Designing a nanobody against an IRG-type G domain-containing protein

The target is an IRG-type G domain-containing protein from Galeoidea: MGSWTSSTKADSVCVAVIGPPAAGKSSLINALLGNENQKPVQNPPTKFTHPKYPNVTIWEFHSVCSMGSDMNQYDLLIIVSSVDRFAADSVRLAKECQAKGKACYFVRTKIDSDVQKFQATITSIRQLDRFLEEIASSCSDSLAQEDVQSSSIFLVCNTNTESYNFPLFRDTIEEKIRELNKYGWIWSPILYLCVCIVSHGDHFENHVKFFRAGVSDC

The starting nanobody, numbered sequentially along its chain: QVQLQESGGGLVQAGGSLRLSCAASGRTSSPKEMGWFRQAPGKEREFVAAISRTGIYKKYVDSVKGRFTISRDNSKNTVYLEMNSLKPEDTAVYYCGAARDFSDDVDDPEEYDYWGQGTQVTVSS

All structures and outcomes here are computed predictions, untested by experiment.

1. In the binder, Glu33 and Arg53 form salt bridges with target Arg126 and Glu133, respectively. Ile56 rests on target Ile125, Leu132 and Tyr164, and Phe102 on target Arg130 and Glu133. Is Glu33→Arg/Arg53→Leu/Ile56→Pro/Phe102→Ile expected to keep, gain or lose binding? It is likely to lose a great deal compared with the start, and no reliable binding arrangement emerges. Removing both charge pairs may contribute, though the four replacements cannot be judged separately.

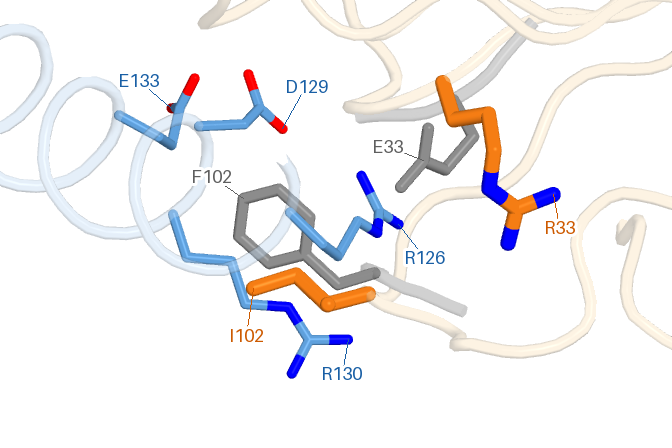
Phe102→Ile and Glu33→Arg are laid onto the earlier pose, with old side chains gray, new ones orange, and target Arg126, Asp129, Arg130 and Glu133 blue. Dashes in these pictures mark polar contacts in a single prediction; only those that persist from model to model count as bonds in the text.

2. Binder Lys32, in CDR1, touches target Glu133, while Tyr57, in CDR2, lies against target Ile125, Arg126 and Asp129. Does Lys32→His/Tyr57→Val weaken or strengthen the grip? It greatly weakens the predicted grip, leaving the binder's placement uncertain. The shorter side chains may fail to reach the target helix.

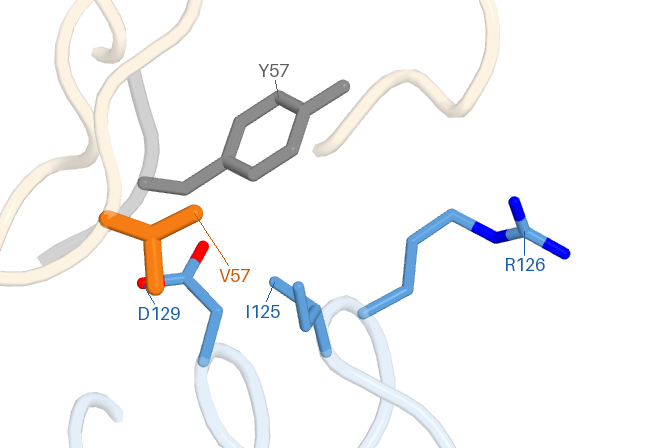
Tyr57→Val is shown beside target Ile125, Arg126 and Asp129.

3. Binder Arg53 and Phe102 both meet target Glu133, Ile56 sits on a hydrophobic patch, and Ser103 makes a backbone hydrogen bond with target Arg126. Is binding preserved, improved or reduced following Arg53→Asn/Ile56→Gly/Phe102→Tyr/Ser103→Gln? Predicted binding is sharply reduced, with no trustworthy contacts to inspect. Losing a salt bridge and hydrophobic bulk together is a plausible cause.

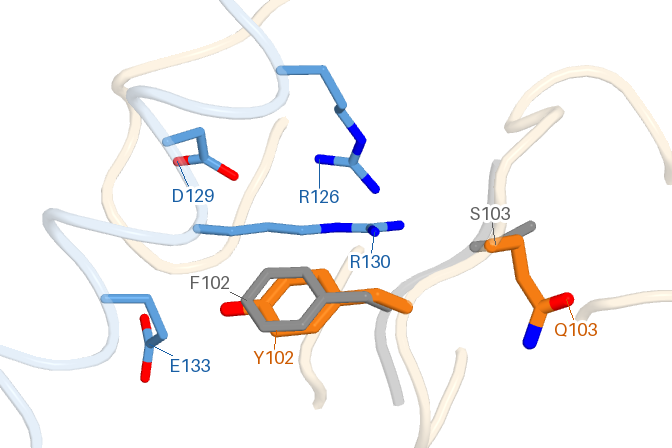
Phe102→Tyr and Ser103→Gln are overlaid on the earlier pose near target Arg126, Asp129, Arg130 and Glu133.

4. Binder Ser52 hydrogen-bonds to target Asp129, on the helix that binder Arg53, Phe102 and Ser103 also touch. Does Ser52→Thr/Arg53→Glu/Phe102→Gly/Ser103→Ala sacrifice binding strength? Yes, much of the predicted strength goes, and the complex is poorly defined. Glu53 could repel target Glu133, and glycine offers nothing in place of the aromatic ring, but neither effect is isolated.

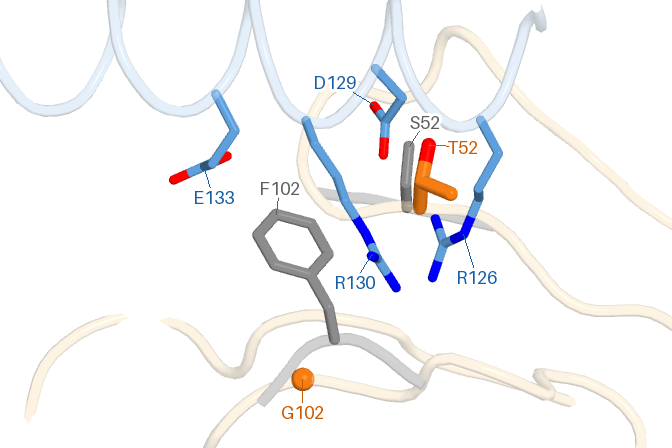
Phe102→Gly and Ser52→Thr are placed on the earlier pose beside target Arg126, Asp129, Arg130 and Glu133.

5. Binder Thr54 hydrogen-bonds to target Asp129, has a backbone hydrogen bond with Asn165, and touches Leu132 and Glu133. Binder Ile56, Tyr57 and Phe102 line the same helix. Is Thr54→Asp/Ile56→Val/Tyr57→Arg/Phe102→Tyr enhancing, neutral or detrimental? It is strongly detrimental to computed affinity, and no convincing fit appears. Among several possible causes, Asp54 would bring negative charge close to two acidic target residues.

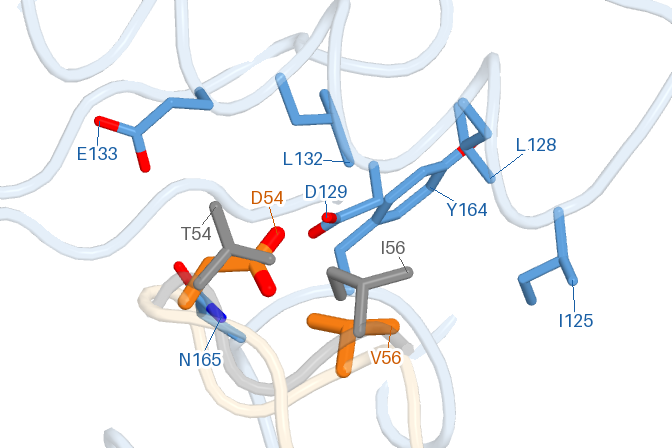
Thr54→Asp and Ile56→Val are superimposed on the earlier pose among target residues including Asp129, Leu132, Glu133 and Tyr164.

6. Binder Tyr57 covers target Ile125, Arg126 and Asp129. Does Tyr57→Ala alone weaken binding? Yes, predicted binding falls steeply, and the binder has no clear place on the target. This single replacement suggests that the large side chain supplies packing that a methyl group cannot.

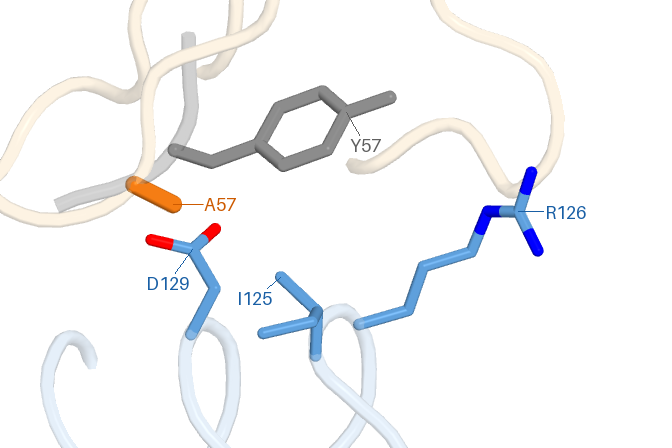
Tyr57→Ala appears with target Ile125, Arg126 and Asp129.

7. Is Tyr57→Asp, which puts a charge where the ring meets those same three target residues, expected to keep, gain or lose binding? It is likely to lose binding, though less than with alanine. Asp57 forms a salt bridge with target Arg126 but also presses against the negative Asp129, and binder Asp104 switches its salt bridge from target Arg130 to Arg126. Repulsion and lost packing probably outweigh the new attraction. The starting design remains the running best.

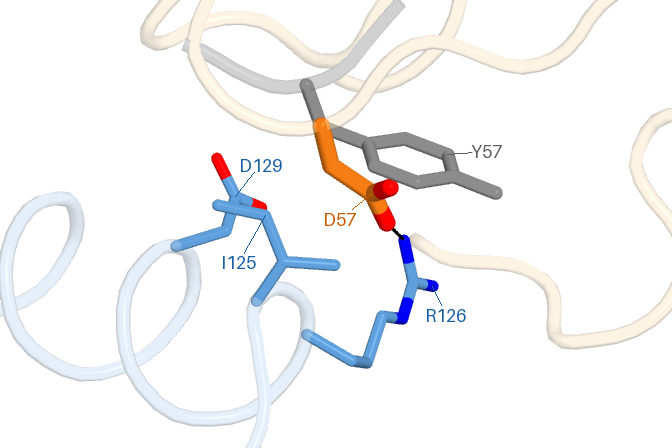
Tyr57→Asp is drawn against target Ile125, Arg126 and Asp129.

8. Binder Arg100 and Asp108, both in CDR3, make no lasting contact with the target. Does Arg100→Pro/Asp108→Arg weaken or strengthen the grip? It strengthens the modelled grip, and both replacements enter the running best. Neither new residue steadily touches the target, so contacts do not explain the gain. A change in the loop's shape or stiffness is one possibility.

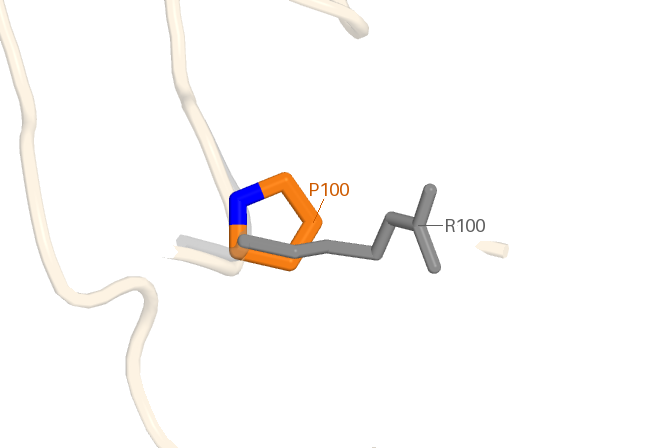
Arg100→Pro is shown with no target residue near enough to draw.

9. Binder Arg53 and Asp104 pair with target Glu133 and Arg130, respectively, while binder Tyr57 and Phe102 lean on that helix. Is binding preserved, improved or reduced following Arg53→Lys/Tyr57→Ser/Phe102→Leu/Asp104→Asn? Expected binding is greatly reduced from the running best, with no dependable arrangement. Shrinking residue 57 echoes step 6, although the other replacements may add to the loss.

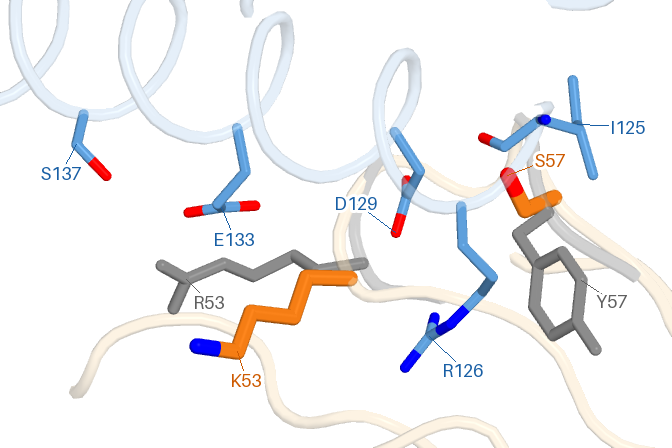
Tyr57→Ser and Arg53→Lys are laid onto the earlier pose near target Ile125, Arg126, Asp129, Glu133 and Ser137.

10. Binder Tyr57 and Phe102 set their aromatic rings against the helix carrying target Asp129 and Arg130. Does Tyr57→Asn/Phe102→Ile sacrifice binding strength? Yes, the predicted loss is large, and the binding geometry is unresolved. A small polar amide and a branched side chain probably cannot cover the surface that two rings do.

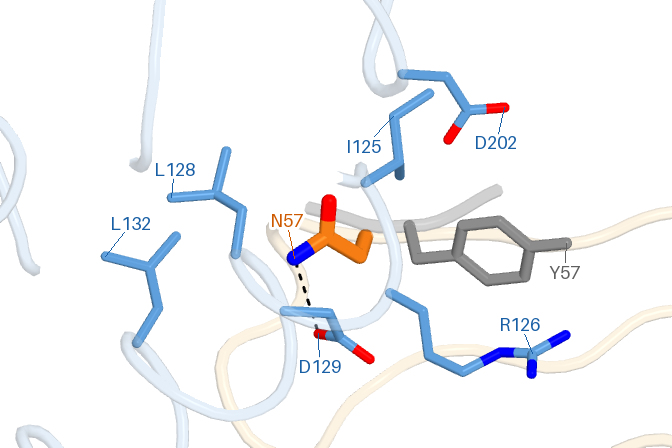
Tyr57→Asn sits among target residues including Ile125, Arg126, Leu128, Asp129 and Leu132.

11. Binder Gly55, in CDR2, has no regular partner on the target. Is Gly55→Gln enhancing, neutral or detrimental? It enhances predicted affinity and joins the running best. Gln55 reaches target Leu168, while binder Ile56 gives up a contact with target Leu128. The added side chain probably helps by extending the interface to a surface that glycine cannot reach.

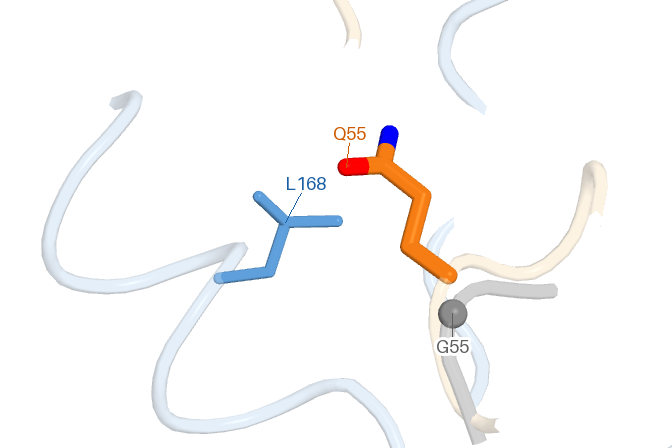
Gly55→Gln is shown next to target Leu168.

12. Binder Pro31, in CDR1, makes no consistent target contact. Does Pro31→Ile weaken binding? Yes, it is predicted to, so proline stays. Ile31 finds no steady partner either, and binder Glu33 now sits near the like-charged target Asp129. Proline may hold the loop in a shape that limits this repulsion.

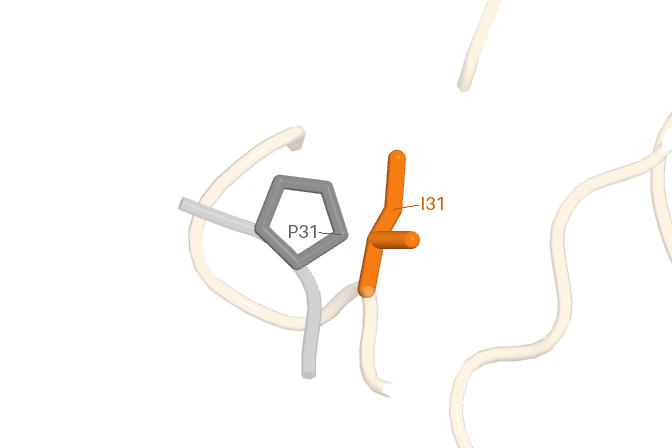
Pro31→Ile appears without any target residue in drawing range.

13. Binder Glu33 pairs with target Arg126, and Arg53 pairs with target Glu133 while hydrogen-bonding to Ser137. Binder Tyr57 covers target Ile125, Arg126 and Asp129, whereas Ala99 in CDR3 has no steady contact. Is Glu33→Leu/Arg53→Gly/Tyr57→Leu/Ala99→Gly expected to keep, gain or lose binding? It is likely to gain, and all four replacements pass into the running best. The binder shifts: Gly53 and Thr54 make backbone hydrogen bonds with target Glu133, Leu57 touches target Asp129, Ile56 reaches target Leu155, and Asp101 meets target Arg126. Binder Leu33 and Gly99 have no lasting partners. Ser52 and Thr54 lose their hydrogen bonds to target Asp129, and Phe102 leaves target Arg130. The new fit apparently outweighs these losses and the two removed salt bridges, but no single replacement can be credited.

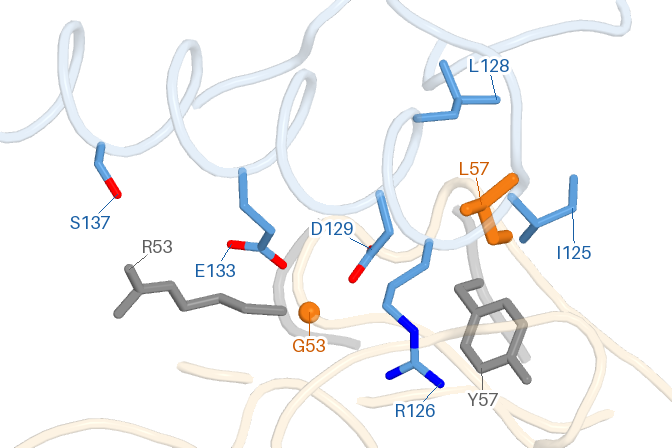
Tyr57→Leu and Arg53→Gly are drawn with target Ile125, Arg126, Leu128, Asp129, Glu133 and Ser137.

14. Binder Gly53 has a backbone hydrogen bond with target Glu133. Phe102 now rests on target Ile125 and Asp129, with a backbone hydrogen bond to the latter. Does Gly53→Arg/Phe102→Leu weaken or strengthen the grip? It weakens the computed grip. Arg53 regains its salt bridge, Leu102 keeps the packing partners without the hydrogen bond, and Leu57 reaches target Leu128. However, binder Lys32 no longer lies against target Glu133, and hydrogen bonds vanish from Thr54 to target Glu133 and from Ser103 to target Arg126. The restored charge pair seems insufficient to offset this disruption.

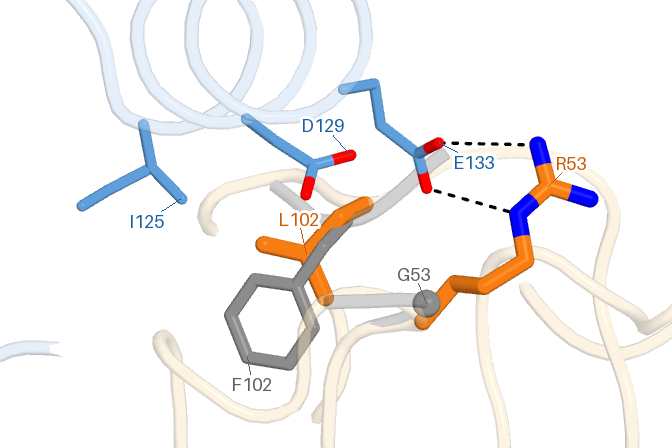
Phe102→Leu and Gly53→Arg appear beside target Ile125, Asp129 and Glu133.

15. Binder Thr54 nestles against target Leu132 and Glu133, with backbone hydrogen bonds to Glu133 and Asn165. Is binding preserved, improved or reduced following Thr54→Ser? Predicted binding is severely reduced, and no credible bound arrangement remains. Serine keeps the hydroxyl but lacks the methyl group, which probably fills space by target Leu132 and helps position the backbone.

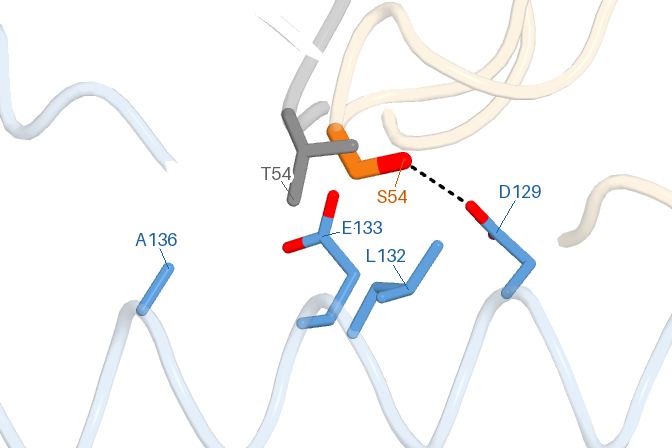
Thr54→Ser is shown with target Asp129, Leu132, Glu133 and Ala136.

16. Binder Phe102 and Asp104 both touch target Ile125, and Phe102 also contacts target Asp129. Does Phe102→Tyr/Asp104→Pro sacrifice binding strength? Yes, modelled strength drops markedly. The packing partners remain, but hydrogen bonds disappear between residue 102 and target Asp129 and between binder Ser103 and target Arg126. The added hydroxyl, the rigid proline or both may distort CDR3.

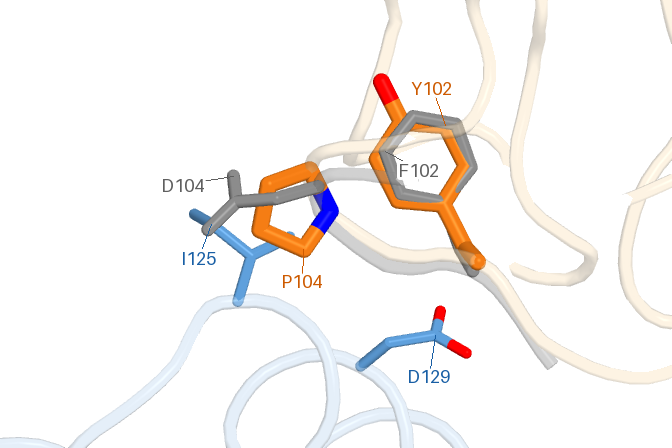
Phe102→Tyr and Asp104→Pro are drawn near target Ile125 and Asp129.

17. Binder Leu57 rests against target Asp129. Is Leu57→Phe enhancing, neutral or detrimental? It is about neutral for predicted affinity, so the running best keeps leucine. Phe57 touches target Ile125, Leu128, Asp129 and Leu132. Framework Asn74 and Ser75 gain contacts with target Ser151, and binder Asp101 with target Arg130, while binder Asp104 leaves target Ile125. The broader contact brings no clear benefit, perhaps because leucine already supplies enough bulk.

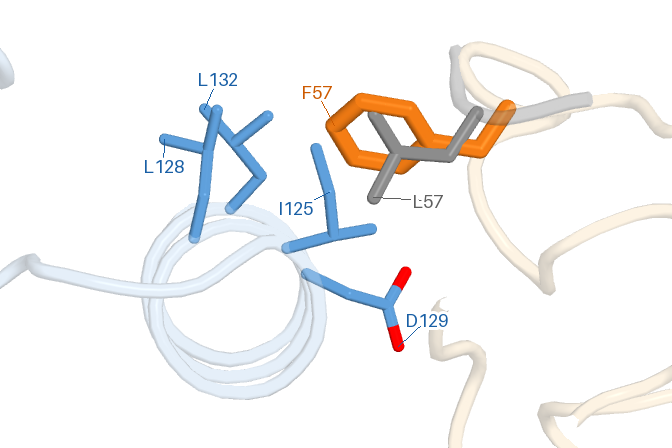
Leu57→Phe is shown against target Ile125, Leu128, Asp129 and Leu132.

The overall best design comes from step 13 and is predicted to bind far better than the start. It carries Glu33→Leu/Arg53→Gly/Gly55→Gln/Tyr57→Leu/Ala99→Gly/Arg100→Pro/Asp108→Arg.

Its sequence is: QVQLQESGGGLVQAGGSLRLSCAASGRTSSPKLMGWFRQAPGKEREFVAAISGTQILKKYVDSVKGRFTISRDNSKNTVYLEMNSLKPEDTAVYYCGAGPDFSDDVDRPEEYDYWGQGTQVTVSS

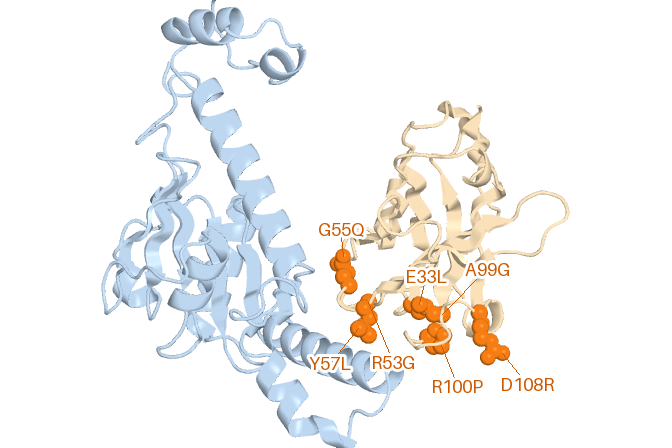
The whole final complex shows the target in pale blue and the binder in pale orange, with side chains that differ from the start as orange spheres.

The predictions favor a binder that holds the target helix from Ile125 to Glu133 with CDR2 and CDR3. In CDR2, they favor threonine at 54 against target Leu132 and Glu133, glutamine at 55 reaching target Leu168, and a large hydrophobic side chain at 57, where leucine and phenylalanine do about equally well in the final setting. Binder Ile56 covers target Leu132, Leu155, Tyr164 and Asn165, though it is never varied alone. Target Glu133 also takes backbone hydrogen bonds with binder Gly53 and Thr54 and a salt bridge from binder Lys32.

In CDR3, the favored design keeps Phe102 against target Ile125 and Asp129. Acidic and polar binder residues meet the target's arginines: Asp101 pairs with Arg126 and Arg130, Glu111 pairs with Arg126, and Ser103 hydrogen-bonds to Arg126. Away from direct contact, the predictions favor binder Pro31 and the combination of Pro100 with Arg108.

They disfavor a small or acidic residue at binder position 57, and even the modest trimming of Thr54 to serine. Every variant replacing Phe102 also fares worse, although always alongside other replacements. An added salt bridge or wider contact does not by itself ensure better predicted binding, particularly when existing packing or hydrogen bonds are lost in exchange.